Client: What is the target, and where is the site?

Consultant: It is the ribonuclease P protein component from Candidatus Moranbacteria, possibly one domain of it. Our nanobody is modelled against its strands and neighbouring loops, beside a helix. Structures and outcomes here are predictions, and real binding may differ.

Client: These are the sequences, each numbered sequentially rather than by an antibody scheme.

Target: MLPRKNRLLLLKDFEEIRRAGYFFSSGYIALKTKKNTGQASRFGFSIGIKFSSKAVERNRLKRQLREIIRKNINKIKTGQDTVIFVNKTKEKEFSSEKLETDLFSALKKARLIISIK

Starting nanobody: EVQLVESGGGLVQAGDSLRLSCTASGRTSSIFAVAWFRQAPGKEREFVSVILLNFGLTDYADSVRGRFSISADSAKNTVYLQMNSLKPEDTAVYYCAVAVGDDGRYGPDEDNYDHWGQGTQVTVSS

Backbone model:
């Protein structure tokens, strides 16, 4: 699972990021991001009842997204706090491949993907 | 193509409320985000608010946060800006702008928006 140092946990931190200037989106994923004062990037998820009334479905989606981030953390810029939003769909489940594609496209638009060269 | 018509502007006194409307026509199914901008005389155009329609996400400039509220009525292809507790410094021409597609960056930059309305004048007297 995503390490605790990479988790956005405090309500005040979510609120600060929501006031940050830009949404970045691709497909079913939107995000906002803000520089933090630490070294590690932190990720939070705003997935509420509008997405699904069932807590099991919301928690499964959060686990999928955390795993995608964990697998790829070395490709993601450090020192940033990011809140991730998911568009409500009629689909009951998302493939991990689709989520990964949309998440990384949105991160790239936000310039959060590290160039290796 | 997308066409945008703003309405609801006018002359009001400080402390009053006013609701602006932005109605879209044409290829409206491609609209992803709707923003309000405003331009006071002699100043650059500035961001007021944005809504991402498919997400229901909203944001506001700090100068209007808590006083203005953006909302959408998809059945009417209309986005509203409810403006409460108006101040003389809110005097401006208010423009709606839309971004089409399902990806990009949406916020205070005018460059993020593909189509613009003609504007509606709001004047707040002291």

In round 1, what about F55->L in CDR2 with D109->N in CDR3?

Consultant: F55 lies against target Y28, I29, A30 and F85 through N87, while D109 hydrogen-bonds to target Y22. The predicted effect is strongly negative. No reliable pose emerges; leucine may cover that broad patch poorly, but either substitution could be responsible.

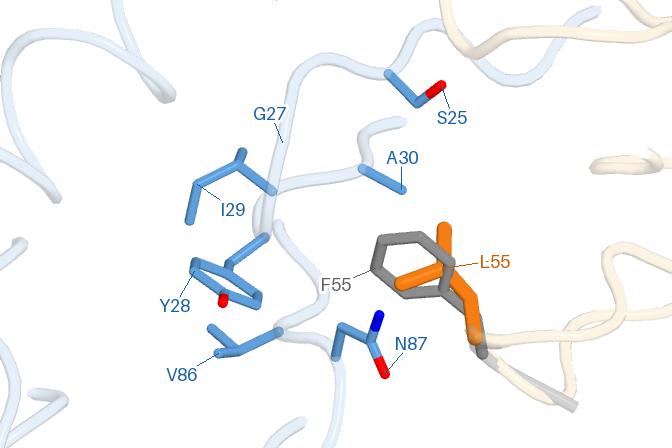
F55->L overlaid on the earlier pose near target Y28, A30 and N87, with the old side chain gray, the new orange and the target blue. Dashes in these pictures mark polar contacts in a single prediction; the text goes by what most predictions agree on, which may be fewer bonds.

Client: Round 2 pairs L57->K in CDR2 with D102->L in CDR3.

Consultant: L57 touches target F23 and F85, and binder D102 makes a backbone hydrogen bond with target G27. The pair is predicted to impair binding severely, leaving the pose uncertain. Lysine's charge may suit those aromatic rings poorly.

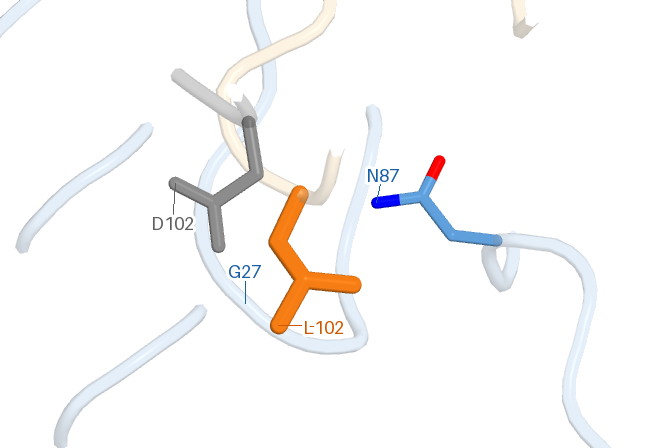
D102->L near target G27 and N87.

Client: And Y106->V, in CDR3, for round 3?

Consultant: Y106 bonds to target F23, backbone to backbone. Valine is predicted to improve binding and becomes the running best. That bond survives and binder F55 gains target S25, while binder F32 and D102 lose their contacts. These shifts don't clearly explain the gain.

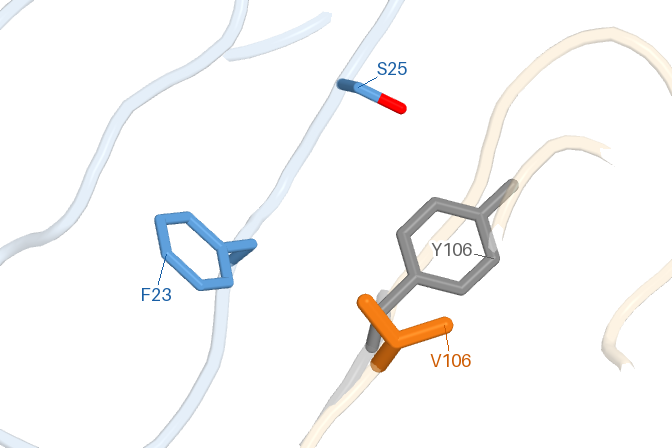
Y106->V beside target F23 and S25.

Client: Round 4 brings D103->N and R105->V, both in CDR3.

Consultant: D103 touches target S26 and forms a salt bridge with target K109; R105 contacts target Y22 and F24. The predicted effect is positive, so both join the running best. N103 touches target S25 and S26 and hydrogen-bonds to G27's backbone, while V105 keeps target F24. A closer fit may offset the lost salt bridge.

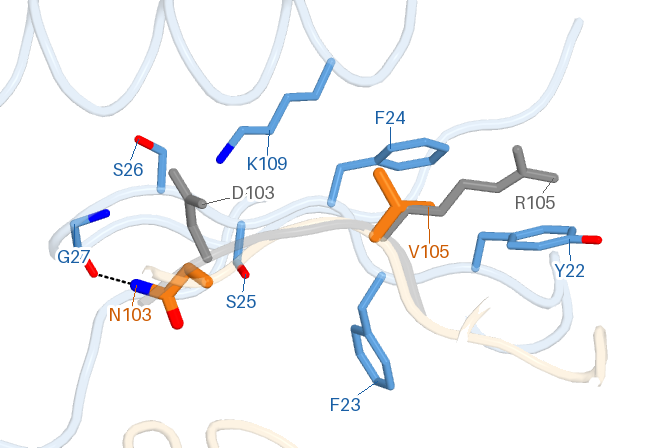
D103->N and R105->V along target Y22 through G27.

Client: What does round 5 do with F55->H and L57->F?

Consultant: F55 spans its broad patch, and L57 meets target F23 and F85. This is predicted to impair binding greatly, with no dependable pose. Histidine may be too polar, or phenylalanine too bulky.

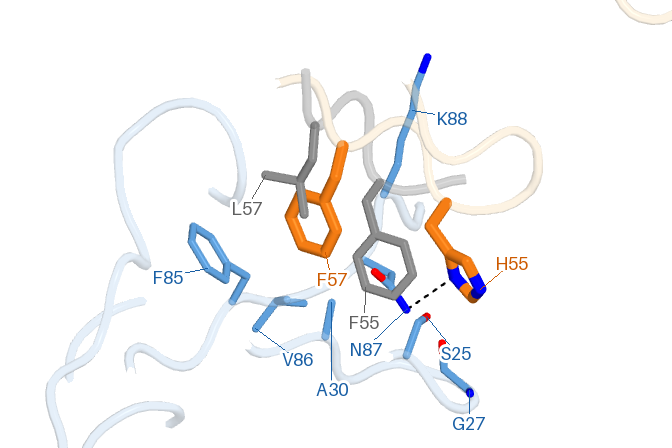
F55->H and L57->F near target A30, F85 and N87.

Client: Round 6 combines V106->Y with P108->R in CDR3.

Consultant: V106 has the backbone bond to target F23, and P108 rests on target G21 and Y22. The predicted effect is sharply negative. The bond remains, but R108 touches only G21. Losing proline's rigidity and ring contact may hurt, as may undoing round 3.

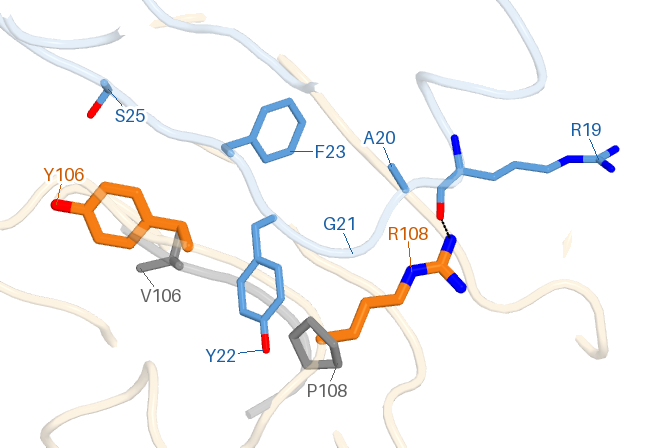
P108->R and V106->Y near target G21, Y22 and F23.

Client: How about D109->W and N112->Y, in CDR3, for round 7?

Consultant: D109 leans on target Y22, which N112 only grazes. Together they are predicted to impair binding heavily. The nanobody has no convincing placement, perhaps because two large rings crowd the loop.

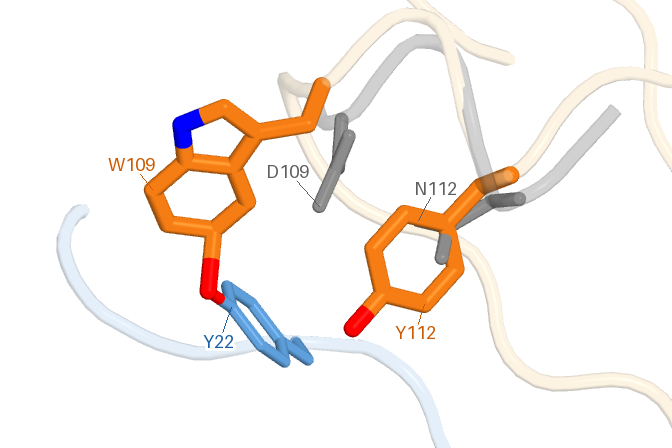
D109->W and N112->Y beside target Y22.

Client: Round 8 is N54->Y in CDR2 with G104->T in CDR3.

Consultant: N54 brushes target N87 and K88, and G104's backbone hydrogen-bonds to target S25. The predicted effect is negative. Yet T104 keeps those bonds and Y54 adds a backbone bond to target K88, so the contacts don't account for it.

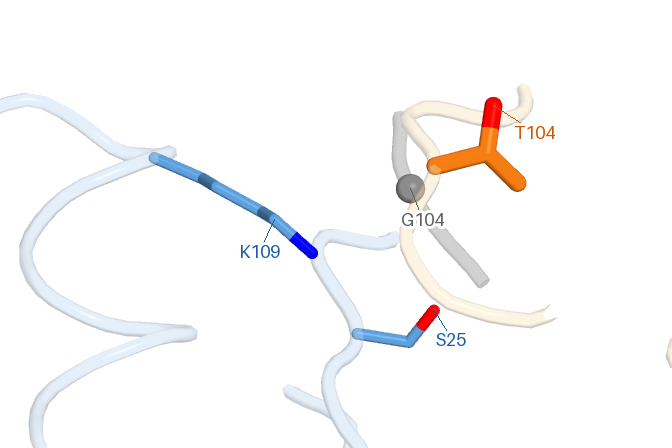
G104->T near target S25 and K109.

Client: In round 9, what comes of D102->R, G104->H and V105->T?

Consultant: Binder D102 skims target K109, G104 bonds to target S25, and V105 sits on target F24. The trio is predicted to impair binding substantially. T105 adds target Y22, but R102 hardly reaches S25 and H104 loses the backbone bonds, which may loosen the loop.

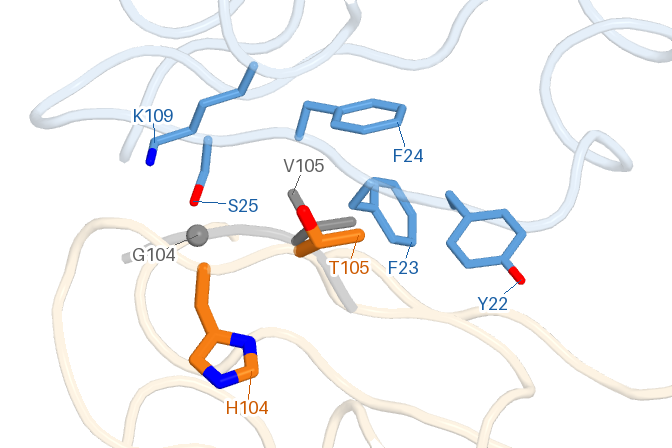
G104->H and V105->T near target Y22, F24 and S25.

Client: Round 10 takes F55->L with G104->A.

Consultant: F55 covers the patch around target A30, and G104 holds target S25. The predicted effect is very negative, and the pose is unresolved. Leucine's recurrence from round 1 suggests the ring matters, though alanine could contribute.

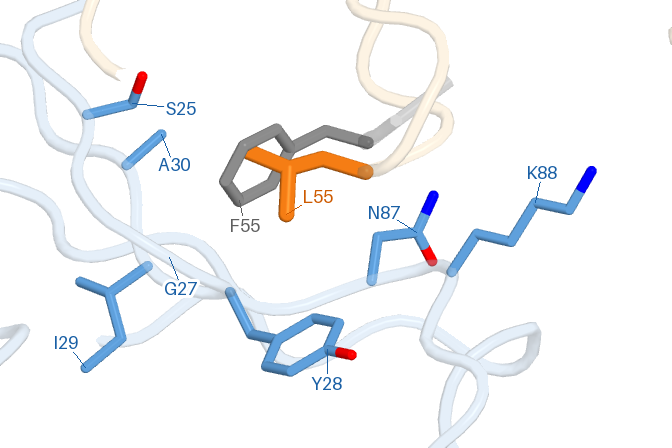
F55->L near target Y28, A30 and N87.

Client: For round 11, what about L52->F in CDR2, G104->A and D109->N?

Consultant: They contact target F23, S25 and Y22, respectively. The combination is predicted to impair binding badly. Without a trustworthy pose, the cause is unclear.

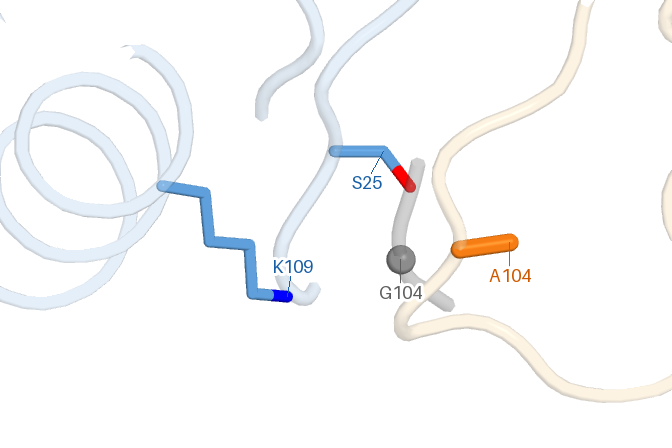
G104->A near target S25 and K109.

Client: Round 12 has F55->I and L57->G.

Consultant: F55 and L57 together cover target A30, F23, F85 and nearby residues. A large negative effect is predicted, with no settled pose. Shrinking both side chains probably removes too much hydrophobic contact.

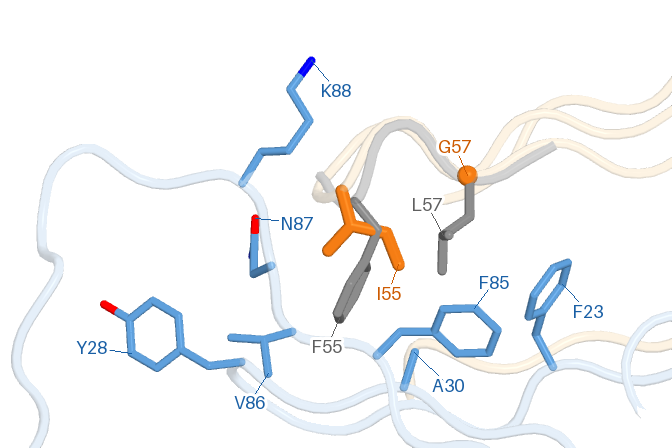
F55->I and L57->G overlaid on the earlier pose near target F23, A30 and F85.

Client: What happens in round 13, with N103->G and V106->H?

Consultant: N103 contacts target S25 through G27, and V106 bonds to target F23's backbone. This pair is predicted to improve binding and enters the running best. H106 keeps that bond, packs against F23 and hydrogen-bonds to target S25. G103 makes little contact, and binder D109 leaves target Y22. Histidine's polar ring or glycine's flexibility could explain the gain.

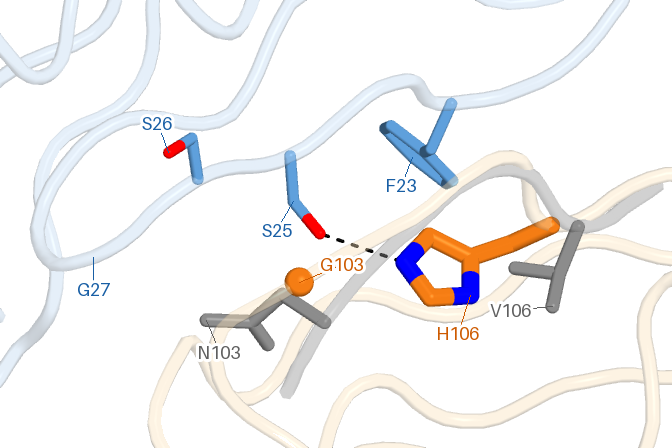
V106->H and N103->G near target F23, S25 and G27.

Client: Round 14 is D102->E.

Consultant: Binder D102 now has a backbone bond to target G27 and lies near the target's own D102. The predicted effect is negative. Glutamate keeps the bond and the charge, so its extra length may fit less well, though no lost bond shows why.

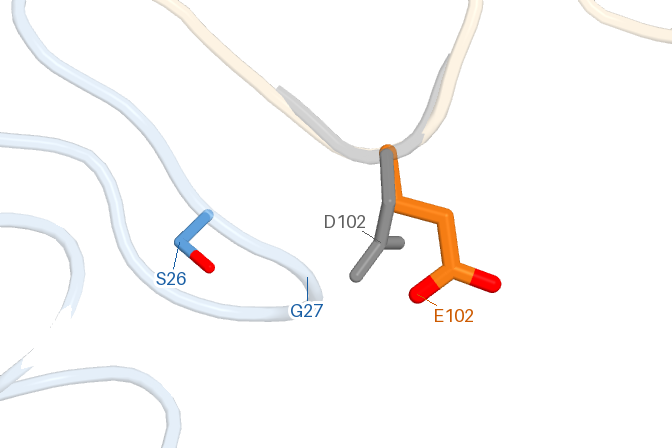
D102->E beside target S26 and G27.

Client: Round 15 joins F32->H in CDR1 with G104->Q and N112->D.

Consultant: F32 is back against target S25, G104 bonds to that serine, and N112 has no lasting contact. For this set the predicted effect is positive, and all three pass into the running best. H32 disengages, Q104 hydrogen-bonds to target S105 and touches target K109, and D112 forms a salt bridge with that lysine. Binder F47 and D59 gain target Y22, while binder V105 and H106 lose some strand contacts. Reaching the helix plausibly outweighs those losses.

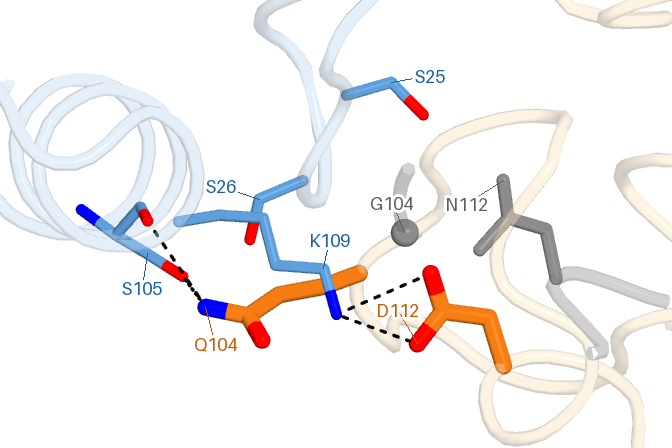
G104->Q and N112->D near target S25, S105 and K109.

Client: And G103->N in round 16?

Consultant: G103 lightly touches target S25 through G27. Asparagine is predicted to impair binding markedly. It hydrogen-bonds to target S26 and K109, but binder D102 loses a salt bridge with target K98. The loop in this arrangement may need glycine's flexibility.

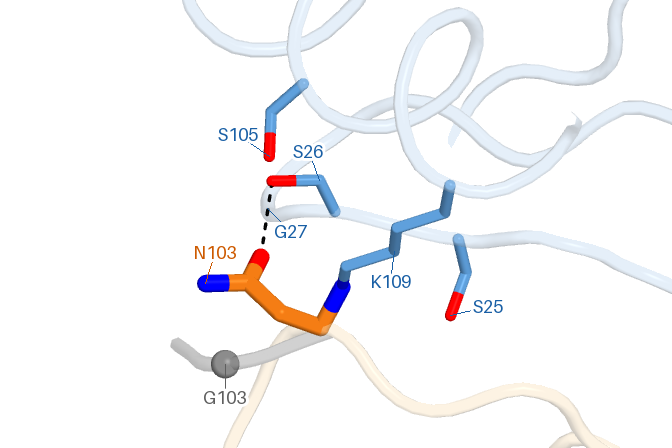
G103->N near target S26, S105 and K109.

Client: Which design is best overall?

Consultant: Round 15's, with a confident modelled interface and far better predicted binding than the start. It carries F32->H, D103->G, G104->Q, R105->V, Y106->H and N112->D.

Best design: EVQLVESGGGLVQAGDSLRLSCTASGRTSSIHAVAWFRQAPGKEREFVSVILLNFGLTDYADSVRGRFSISADSAKNTVYLQMNSLKPEDTAVYYCAVAVGDGQVHGPDEDDYDHWGQGTQVTVSS

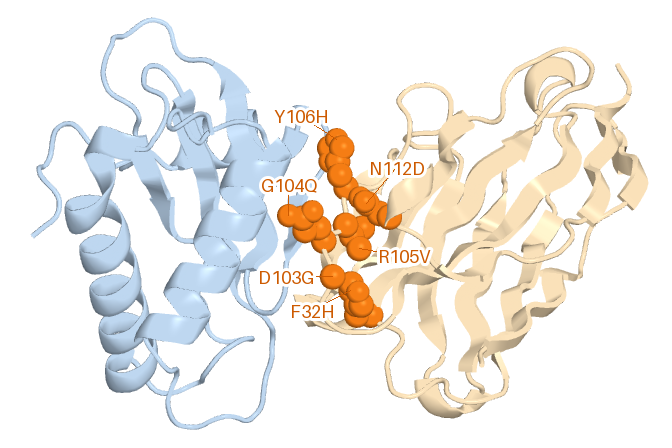
The final complex, target pale blue and binder pale orange, with side chains that differ from the start as orange spheres.

Client: So what does this target want?

Consultant: The predictions favor a hydrophobic CDR2: F55 over the patch around target A30, with L52 and L57 on target F23. In CDR3, they favor V105 bonding through its backbone to target S25, with H106 and P108 against target Y22. Toward the helices, they favor polar Q104 at target S105, binder D109 and D112 pairing with target K109, and binder D102 with target K98.

They argue against replacing binder F55 or L57, or putting large rings at binder 109 and 112, though those substitutions only appear in combinations. The isolated evidence favors aspartate over glutamate at binder 102 and, in this final loop, glycine over asparagine at binder 103.